# Reshaping a nanobody against a Brevibacterium VapC toxin

A phenylalanine on one of the target's helices offers its aromatic ring to any approaching binder, in a site it shares with serines and arginines. The target is a VapC family ribonuclease, the toxin of a toxin-antitoxin system from Brevibacterium, and the binder is a nanobody of 112 residues.

Target sequence: MKTDELELPDANVLIALFHRGHVHHESAAAWFNEVRRFATTPFTESAFLRLAMNPKIAGTAVGMADARRSLGSLRADSRWAFLEDDSSLVEPTVDLRGLGGYRQVTDYHLLNLIAGHDGWLATFDRKIAASLSQADRSLVRLLE

Starting nanobody: EVQLVESGGGLVQAGGSLRLSCVASGITKSNFWFAWYRQPPGNERDWVATITNRSTNYADSVKGRFTVSRDNAKNTLYLQMNSLEPEDTATYYCWDPISPIWGQGTLVTVSS

Predicted starting complex, target first:
Amino acid sequence: MKTDELELPDANVLIALFHRGHVHHESAAAWFNEVRRFATTPFTESAFLRLAMNPKIAGTAVGMADARRSLGSLRADSRWAFLEDDSSLVEPTVDLRGLGGYRQVTDYHLLNLIAGHDGWLATFDRKIAASLSQADRSLVRLLE
Amino acid sequence: EVQLVESGGGLVQAGGSLRLSCVASGITKSNFWFAWYRQPPGNERDWVATITNRSTNYADSVKGRFTVSRDNAKNTLYLQMNSLEPEDTATYYCWDPISPIWGQGTLVTVSS
Repeated sequence: MKTDELELPDANVLIALFHRGHVHHESAAAWFNEVRRFATTPFTESAFLRLAMNPKIAGTAVGMADARRSLGSLRADSRWAFLEDDSSLVEPTVDLRGLGGYRQVTDYHLLNLIAGHDGWLATFDRKIAASLSQADRSLVRLLE
Repeated sequence: EVQLVESGGGLVQAGGSLRLSCVASGITKSNFWFAWYRQPPGNERDWVATITNRSTNYADSVKGRFTVSRDNAKNTLYLQMNSLEPEDTATYYCWDPISPIWGQGTLVTVSS
């Protein structure tokens, strides 16, 4: 039973959570309401800030101050943890044979990172989940 | 679209209490995430408290004195402020980090 495992939402889950009009907003919100512990890492925080400030993504003009406050609201949750970016795909703990191309590299990096911390990646990406070896599939929480 | 309207600010003596309200419109039931911020004169907006479906969280400077709550039937957030001090003087804002959108603010002045 995995009761205290850390969940790492990818940048797309974070954007969906912080964008009421996002097609996956309801799923991200449901995840956030139920998750027991979750993390951000420098990569997902940086990606969130960049995407939140992009009006094509956010649907409105959001400045750096408000983007930082939105991220800060997430970090203020007592369930939040900061996950240092301390892994490398040069020394993988996950099976890279399913990595099909350059577009999956970041997802595999995050999987490699969370594998070292007894947690799983929360994502909408069905293709990354399908690409993993059977032994590694437990590293993904696929959100609907 | 989300709109936030604060009320309940005013002048109060140190040691007194005040309850702020924030009426929210355009919110769905599945997503309740709001915060209170305050902006002292000449300063930046400082975080005060956050309420979600799962939790409430407070800045250290207000913990034990302030309580955030909600009334889902009225789509209203509350900030109960007890044991007020002059340094609590600020314009208080309701914040929806998900839009994001600010309310217009309500002024709280605490006199010694």

Residues are numbered sequentially along each chain, without an antibody numbering scheme. The target's phenylalanine is Phe18, and at the start it meets Trp33, Pro97 and Ile98 of the nanobody. All three binding loops (CDR1, CDR2 and CDR3) touch the target, as do parts of the supporting framework.

Each candidate makes one replacement in the template, meaning the best design so far, and is compared with it. Both the structures and the effects on binding are computed, not measured, and may be mistaken.

## W95R

Trp95, in the nanobody's CDR3, rests against the target's Asp66 and Arg69. Replacing it with arginine is predicted to weaken binding greatly. No reliable bound arrangement emerges, so there are no new contacts to inspect. A plausible cause is that a broad aromatic surface gives way to a positive charge beside the already positive Arg69. The template keeps its tryptophan.

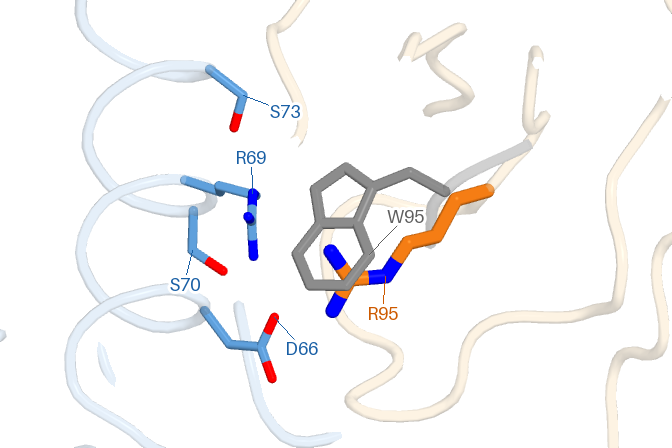
W95R, with the old side chain in gray, the new one in orange, and target residues Asp66, Arg69, Ser70 and Ser73 in blue. In every panel, a dashed line is a polar contact in that particular model; the text counts only contacts that most of the models share.

## N57A

Asn57 of CDR2 only grazes the target's Ala76, Asp77 and Ser78. With alanine here, predicted affinity is about the same. The alanine still brushes Ala76, while framework Trp47 loses its contact with that residue. The asparagine's amide probably contributes little, and the template stays as it is.

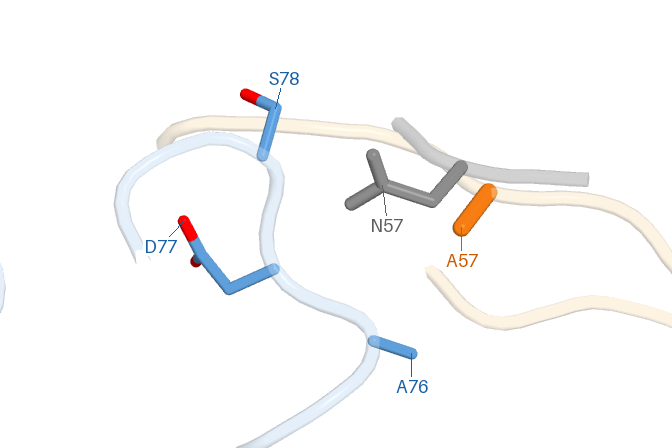
N57A beside target residues Ala76, Asp77 and Ser78.

## P97A

Pro97 of CDR3 lies against the target's Phe18, Ser70 and Ser73, and its backbone forms a hydrogen bond with Ser70. The alanine candidate is predicted to bind better and becomes the template.

Alanine keeps the backbone bond but gives up the proline's packing. Elsewhere in the nanobody, Trp33 gains a hydrogen bond to target Ser73, while Trp47 and Trp95 lose contact with target Ala76 and Asp66, respectively. These changes do not clearly explain the gain, though removing the rigid ring may let the loop settle more comfortably.

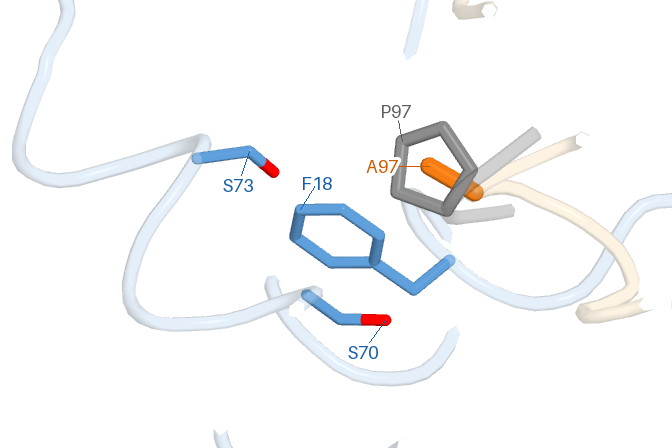
P97A with the target's Phe18, Ser70 and Ser73.

## W33I

Trp33 of CDR1 spreads across the target's Leu17, Phe18, Phe32, Ser73 and Leu74, and hydrogen-bonds to Ser73. Isoleucine in its place is predicted to boost binding, and the replacement is carried forward.

The smaller side chain still touches Phe18, Phe32 and Ser73, without the hydrogen bond. The nanobody's Thr50 now reaches target Ser73 and Ala76. At target Arg20, binder Ile27 gains a contact, Val2 loses one and Ile98 loses a backbone hydrogen bond. A compact hydrophobic group may suit the two phenylalanines while letting neighboring residues draw closer.

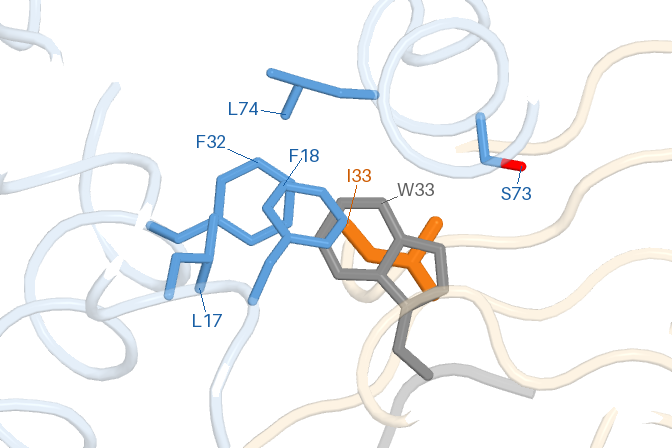
W33I among target residues Leu17, Phe18, Phe32, Ser73 and Leu74.

## I27T

Ile27 of CDR1 now leans on the target's Arg20. Threonine is predicted to leave binding essentially unchanged. It hardly reaches Arg20, but the nanobody's Val2 regains contact with that arginine and Ser99 hydrogen-bonds to it, while binder Ile98 picks up target Leu17. These gains may offset the loss. The template retains Ile27.

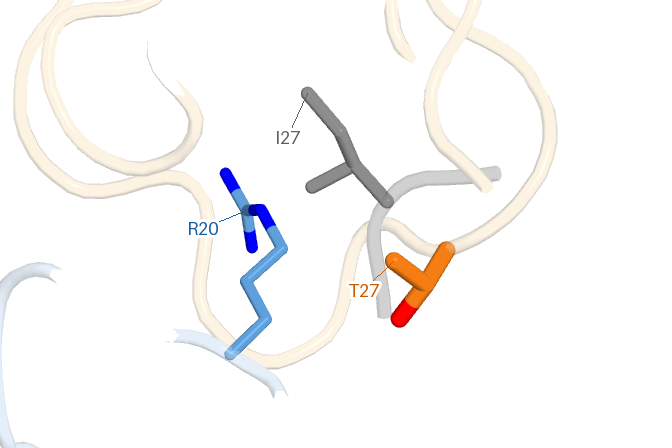
I27T next to the target's Arg20.

## W95E

In the current template, Trp95 sits against the target's Arg69 and Ser70. Glutamate here is predicted to diminish binding, so it is not adopted.

The new side chain touches Arg69 and forms a salt bridge with it. Meanwhile, binder Thr50 parts from target Ser73, and binder Trp102 loses its hydrogen bond to target Asp66. Since both arginine and glutamate fall short of tryptophan, a broad ring seems to matter more here than a complementary charge.

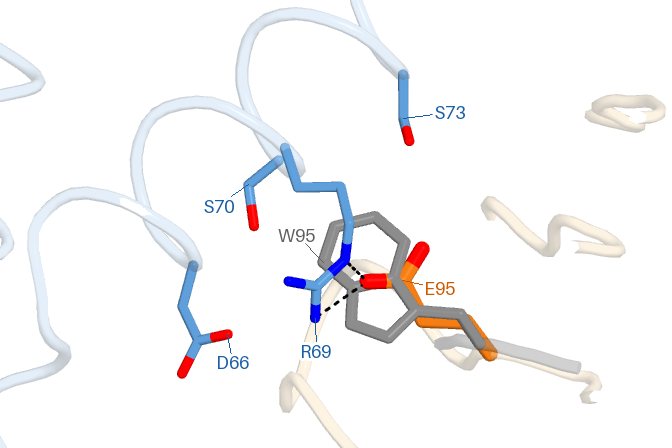
W95E with target residues Asp66, Arg69, Ser70 and Ser73.

## A35D

Ala35 of CDR1 makes only glancing contact with the target's Ser73. Changing it to aspartate is predicted to stabilize the complex, and this candidate becomes the template.

Asp35 forms a hydrogen bond with Ser73, the likely source of the gain, since a carboxylate is a good acceptor for a serine hydroxyl. The nanobody's Trp95 also trades its contact with target Ser70 for one with Asp66. Binder Thr50 and Trp102 lose the same interactions as in W95E, which suggests that those losses alone do not decide an outcome.

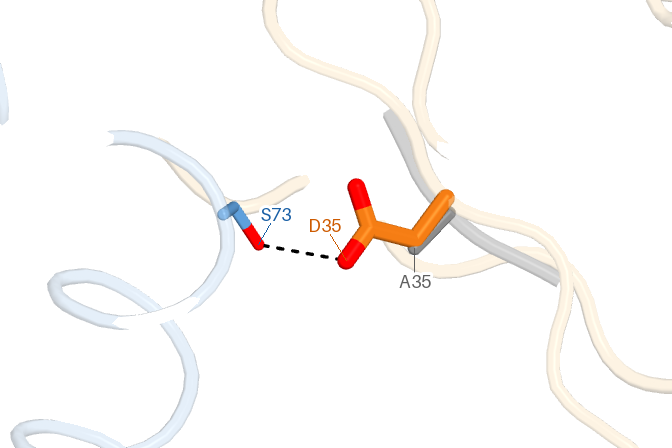
A35D beside the target's Ser73.

## D35Q

This candidate puts glutamine in place of the binder's Asp35, the hydrogen-bond partner of target Ser73. Predicted affinity is far lower. Glutamine touches Ser73 without bonding to it, and binder Ala97 no longer packs against target Ser70. The longer, neutral side chain probably cannot reproduce the aspartate's geometry, so polarity alone appears insufficient. Asp35 stays.

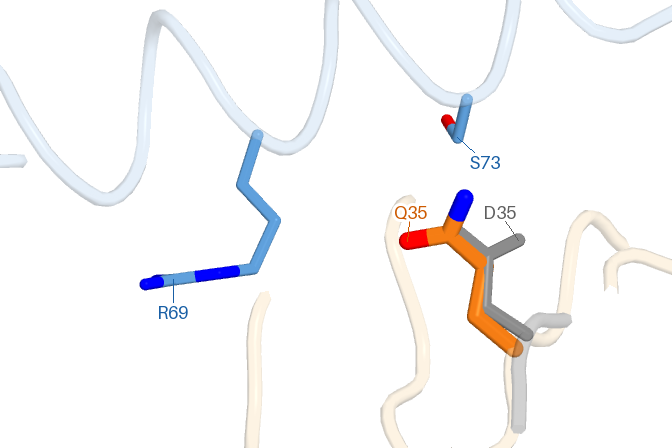
D35Q with target residues Arg69 and Ser73.

## S30Y

Ser30 of CDR1 by now scarcely reaches the target's Glu26. A tyrosine candidate is predicted to bind about as well as the template. Its ring lies against target Ala29 and Asn33, but this added contact apparently brings no net benefit, and the serine is retained.

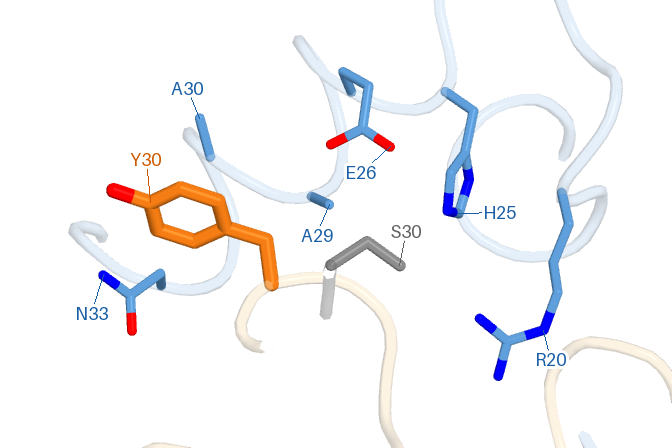
S30Y near target residues including Glu26, Ala29 and Asn33.

## A97Q

The binder's Ala97 nestles against target Ser70 and holds it through a backbone hydrogen bond. Glutamine at this position is predicted to destabilize the complex severely. The nanobody cannot be placed on the target with confidence, so the cause is uncertain. There may simply be too little room for a long polar side chain where the backbone runs so close to the helix. The template is unchanged.

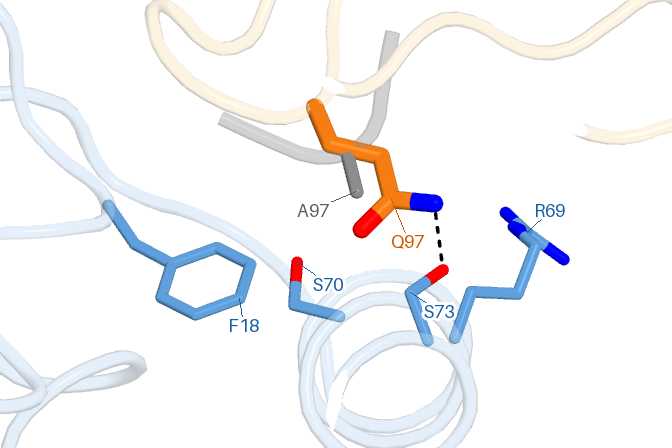
A97Q among the target's Phe18, Arg69, Ser70 and Ser73.

## A97G

Glycine removes the methyl group from binder Ala97, which touches target Ser70. The candidate is predicted to bind worse, and alanine remains.

The backbone hydrogen bond survives and binder Thr50 regains target Ser73, but the packing against Ser70 is gone. Glycine may also make the loop more flexible and so costlier to fix in place. Taken with proline and glutamine, this suggests that the position suits a side chain as small as a methyl group, but still needs one.

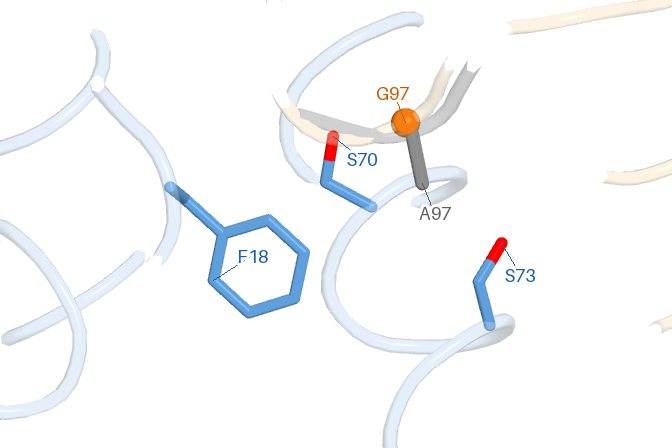
A97G with target residues Phe18, Ser70 and Ser73.

## N57S

In this template, Asn57 of CDR2 hydrogen-bonds to the backbone of target Ala76. Serine makes no appreciable difference to predicted affinity. It forms an equivalent bond, and binder Thr50 again touches target Ser73. Alanine was also neutral on an earlier template, so the position appears tolerant of small residues. Asn57 is kept.

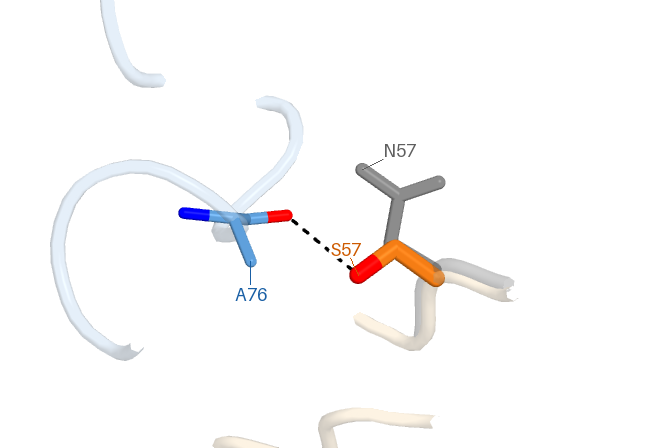
N57S next to the target's Ala76.

## N31P

Asn31 of CDR1 rests on the target's Ala29. Proline is predicted to neither strengthen nor weaken binding noticeably. Its ring meets target Leu17 and Phe32 as well as Ala29, while the nanobody's Thr52 loses contact with Phe32. One contact may merely substitute for another, and the replacement is not carried forward.

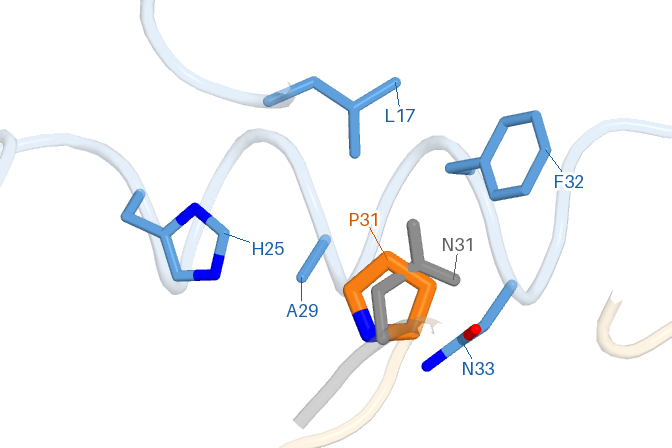
N31P near target residues including Leu17, Ala29 and Phe32.

## N53W

Asn53 of CDR2 both touches and hydrogen-bonds to the target's Asn33. With tryptophan, the complex is predicted to be about as stable as before. The ring lies against Asn33 without the bond, and its larger surface perhaps makes up the difference. The template keeps the asparagine.

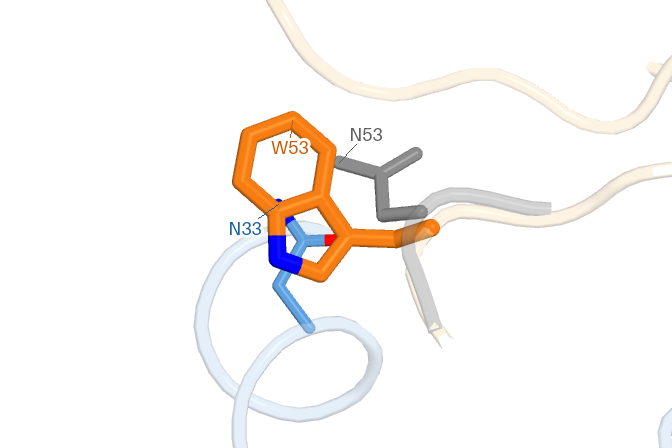
N53W beside the target's Asn33.

## N53Y

Here tyrosine replaces the same binder Asn53, the partner of target Asn33. Predicted affinity again holds roughly level, and the template stands. Tyrosine keeps the contact and drops the hydrogen bond, while binder Lys29 comes to touch target Glu26. The two aromatic candidates together suggest that this bond is dispensable when packing remains.

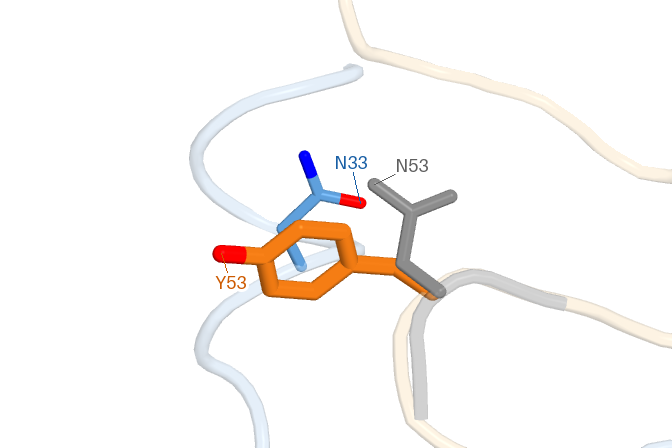
N53Y beside the target's Asn33.

## S55I

Ser55 of CDR2 sits against the target's Asp77 and hydrogen-bonds to both the backbone and the side chain of target Ser78. Isoleucine is predicted to diminish binding sharply, so the serine stays.

Isoleucine still touches Asp77 but has no hydroxyl to bond with Ser78. The disturbance spreads along CDR2, where Thr52 loses its packing and hydrogen bond with Asp77 and Asn53 loses its bond to target Asn33. The small serine probably anchors a polar network that a branched hydrocarbon disrupts.

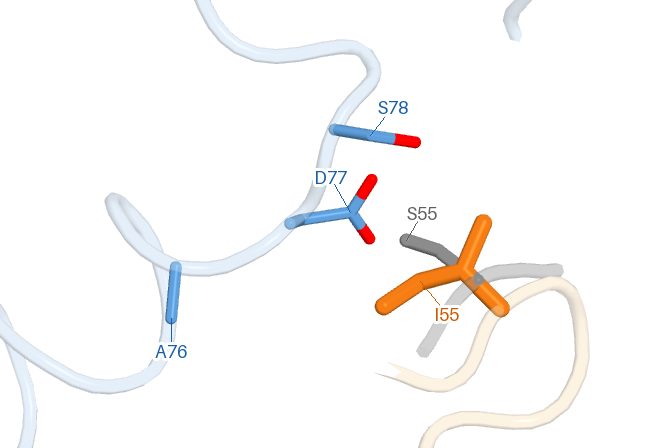
S55I with target residues Ala76, Asp77 and Ser78.

## I98R

Ile98 of CDR3 lies against the target's Phe18 and Arg20. The arginine candidate is predicted to bind much worse and is set aside.

Arg98 touches the same residues, but brings its positive charge close to that of Arg20. Binder Ala97 shifts its packing from target Ser70 to Phe18, and binder Ile33 and Thr50 gain contacts with target Leu17 and Ser73, respectively. Repulsion between the arginines likely outweighs these additions, whereas isoleucine can touch Arg20 without that penalty.

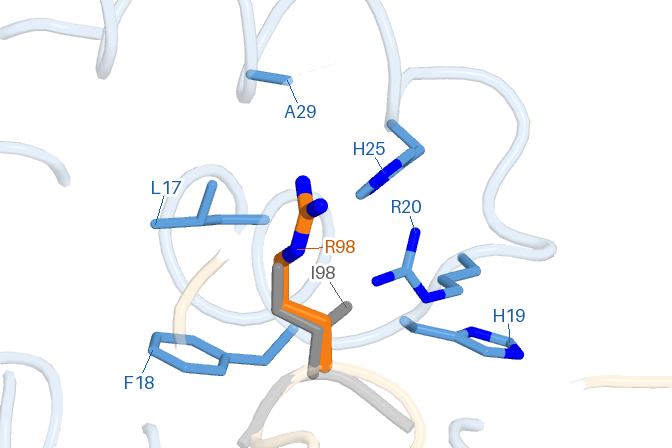
I98R among target residues including Leu17, Phe18 and Arg20.

## The design with W33I, A35D and P97A

The best design overall carries W33I, A35D and P97A, and its predicted affinity is far higher than that of the starting nanobody. Its interface is modelled with confidence, although real binding remains untested.

Final nanobody: EVQLVESGGGLVQAGGSLRLSCVASGITKSNFIFDWYRQPPGNERDWVATITNRSTNYADSVKGRFTVSRDNAKNTLYLQMNSLEPEDTATYYCWDAISPIWGQGTLVTVSS

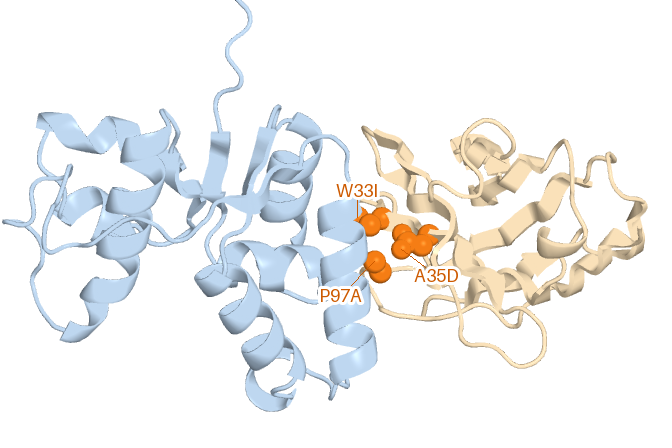
The whole final complex, with the target in pale blue, the binder in pale orange and the side chains that differ from the start as orange spheres.

## What this target wants from a binder

Around the target's Phe18 and Phe32, the predictions favor compact hydrophobic side chains, with binder Ile33 touching both rings and Ile98 meeting Phe18. Along the target helix that bears Arg69, Ser70 and Ser73, they favor a broad aromatic ring at binder position 95, an alanine at 97 whose backbone bonds to Ser70, and an aspartate at 35 that bonds to Ser73.

At the target's Asp77 and Ser78, the preference appears to be for a small hydroxyl-bearing residue at binder position 55, supported by Thr52. The modelled salt bridge between binder Asp96 and target Arg20 is present in both the starting and final designs, although no candidate tests its value. Binder positions 27, 30, 31, 53 and 57 accept the replacements tried with little predicted effect, even when contacts are added.

The predictions argue against positive charge at binder positions 95 and 98, next to the target's arginines, and against trading the ring at 95 for a salt bridge. They also disfavor glutamine at 35 or 97, glycine at 97 and a bulky hydrophobic residue at 55. On this surface, they favor a side chain of fitting size and chemistry over one that simply touches more of the target.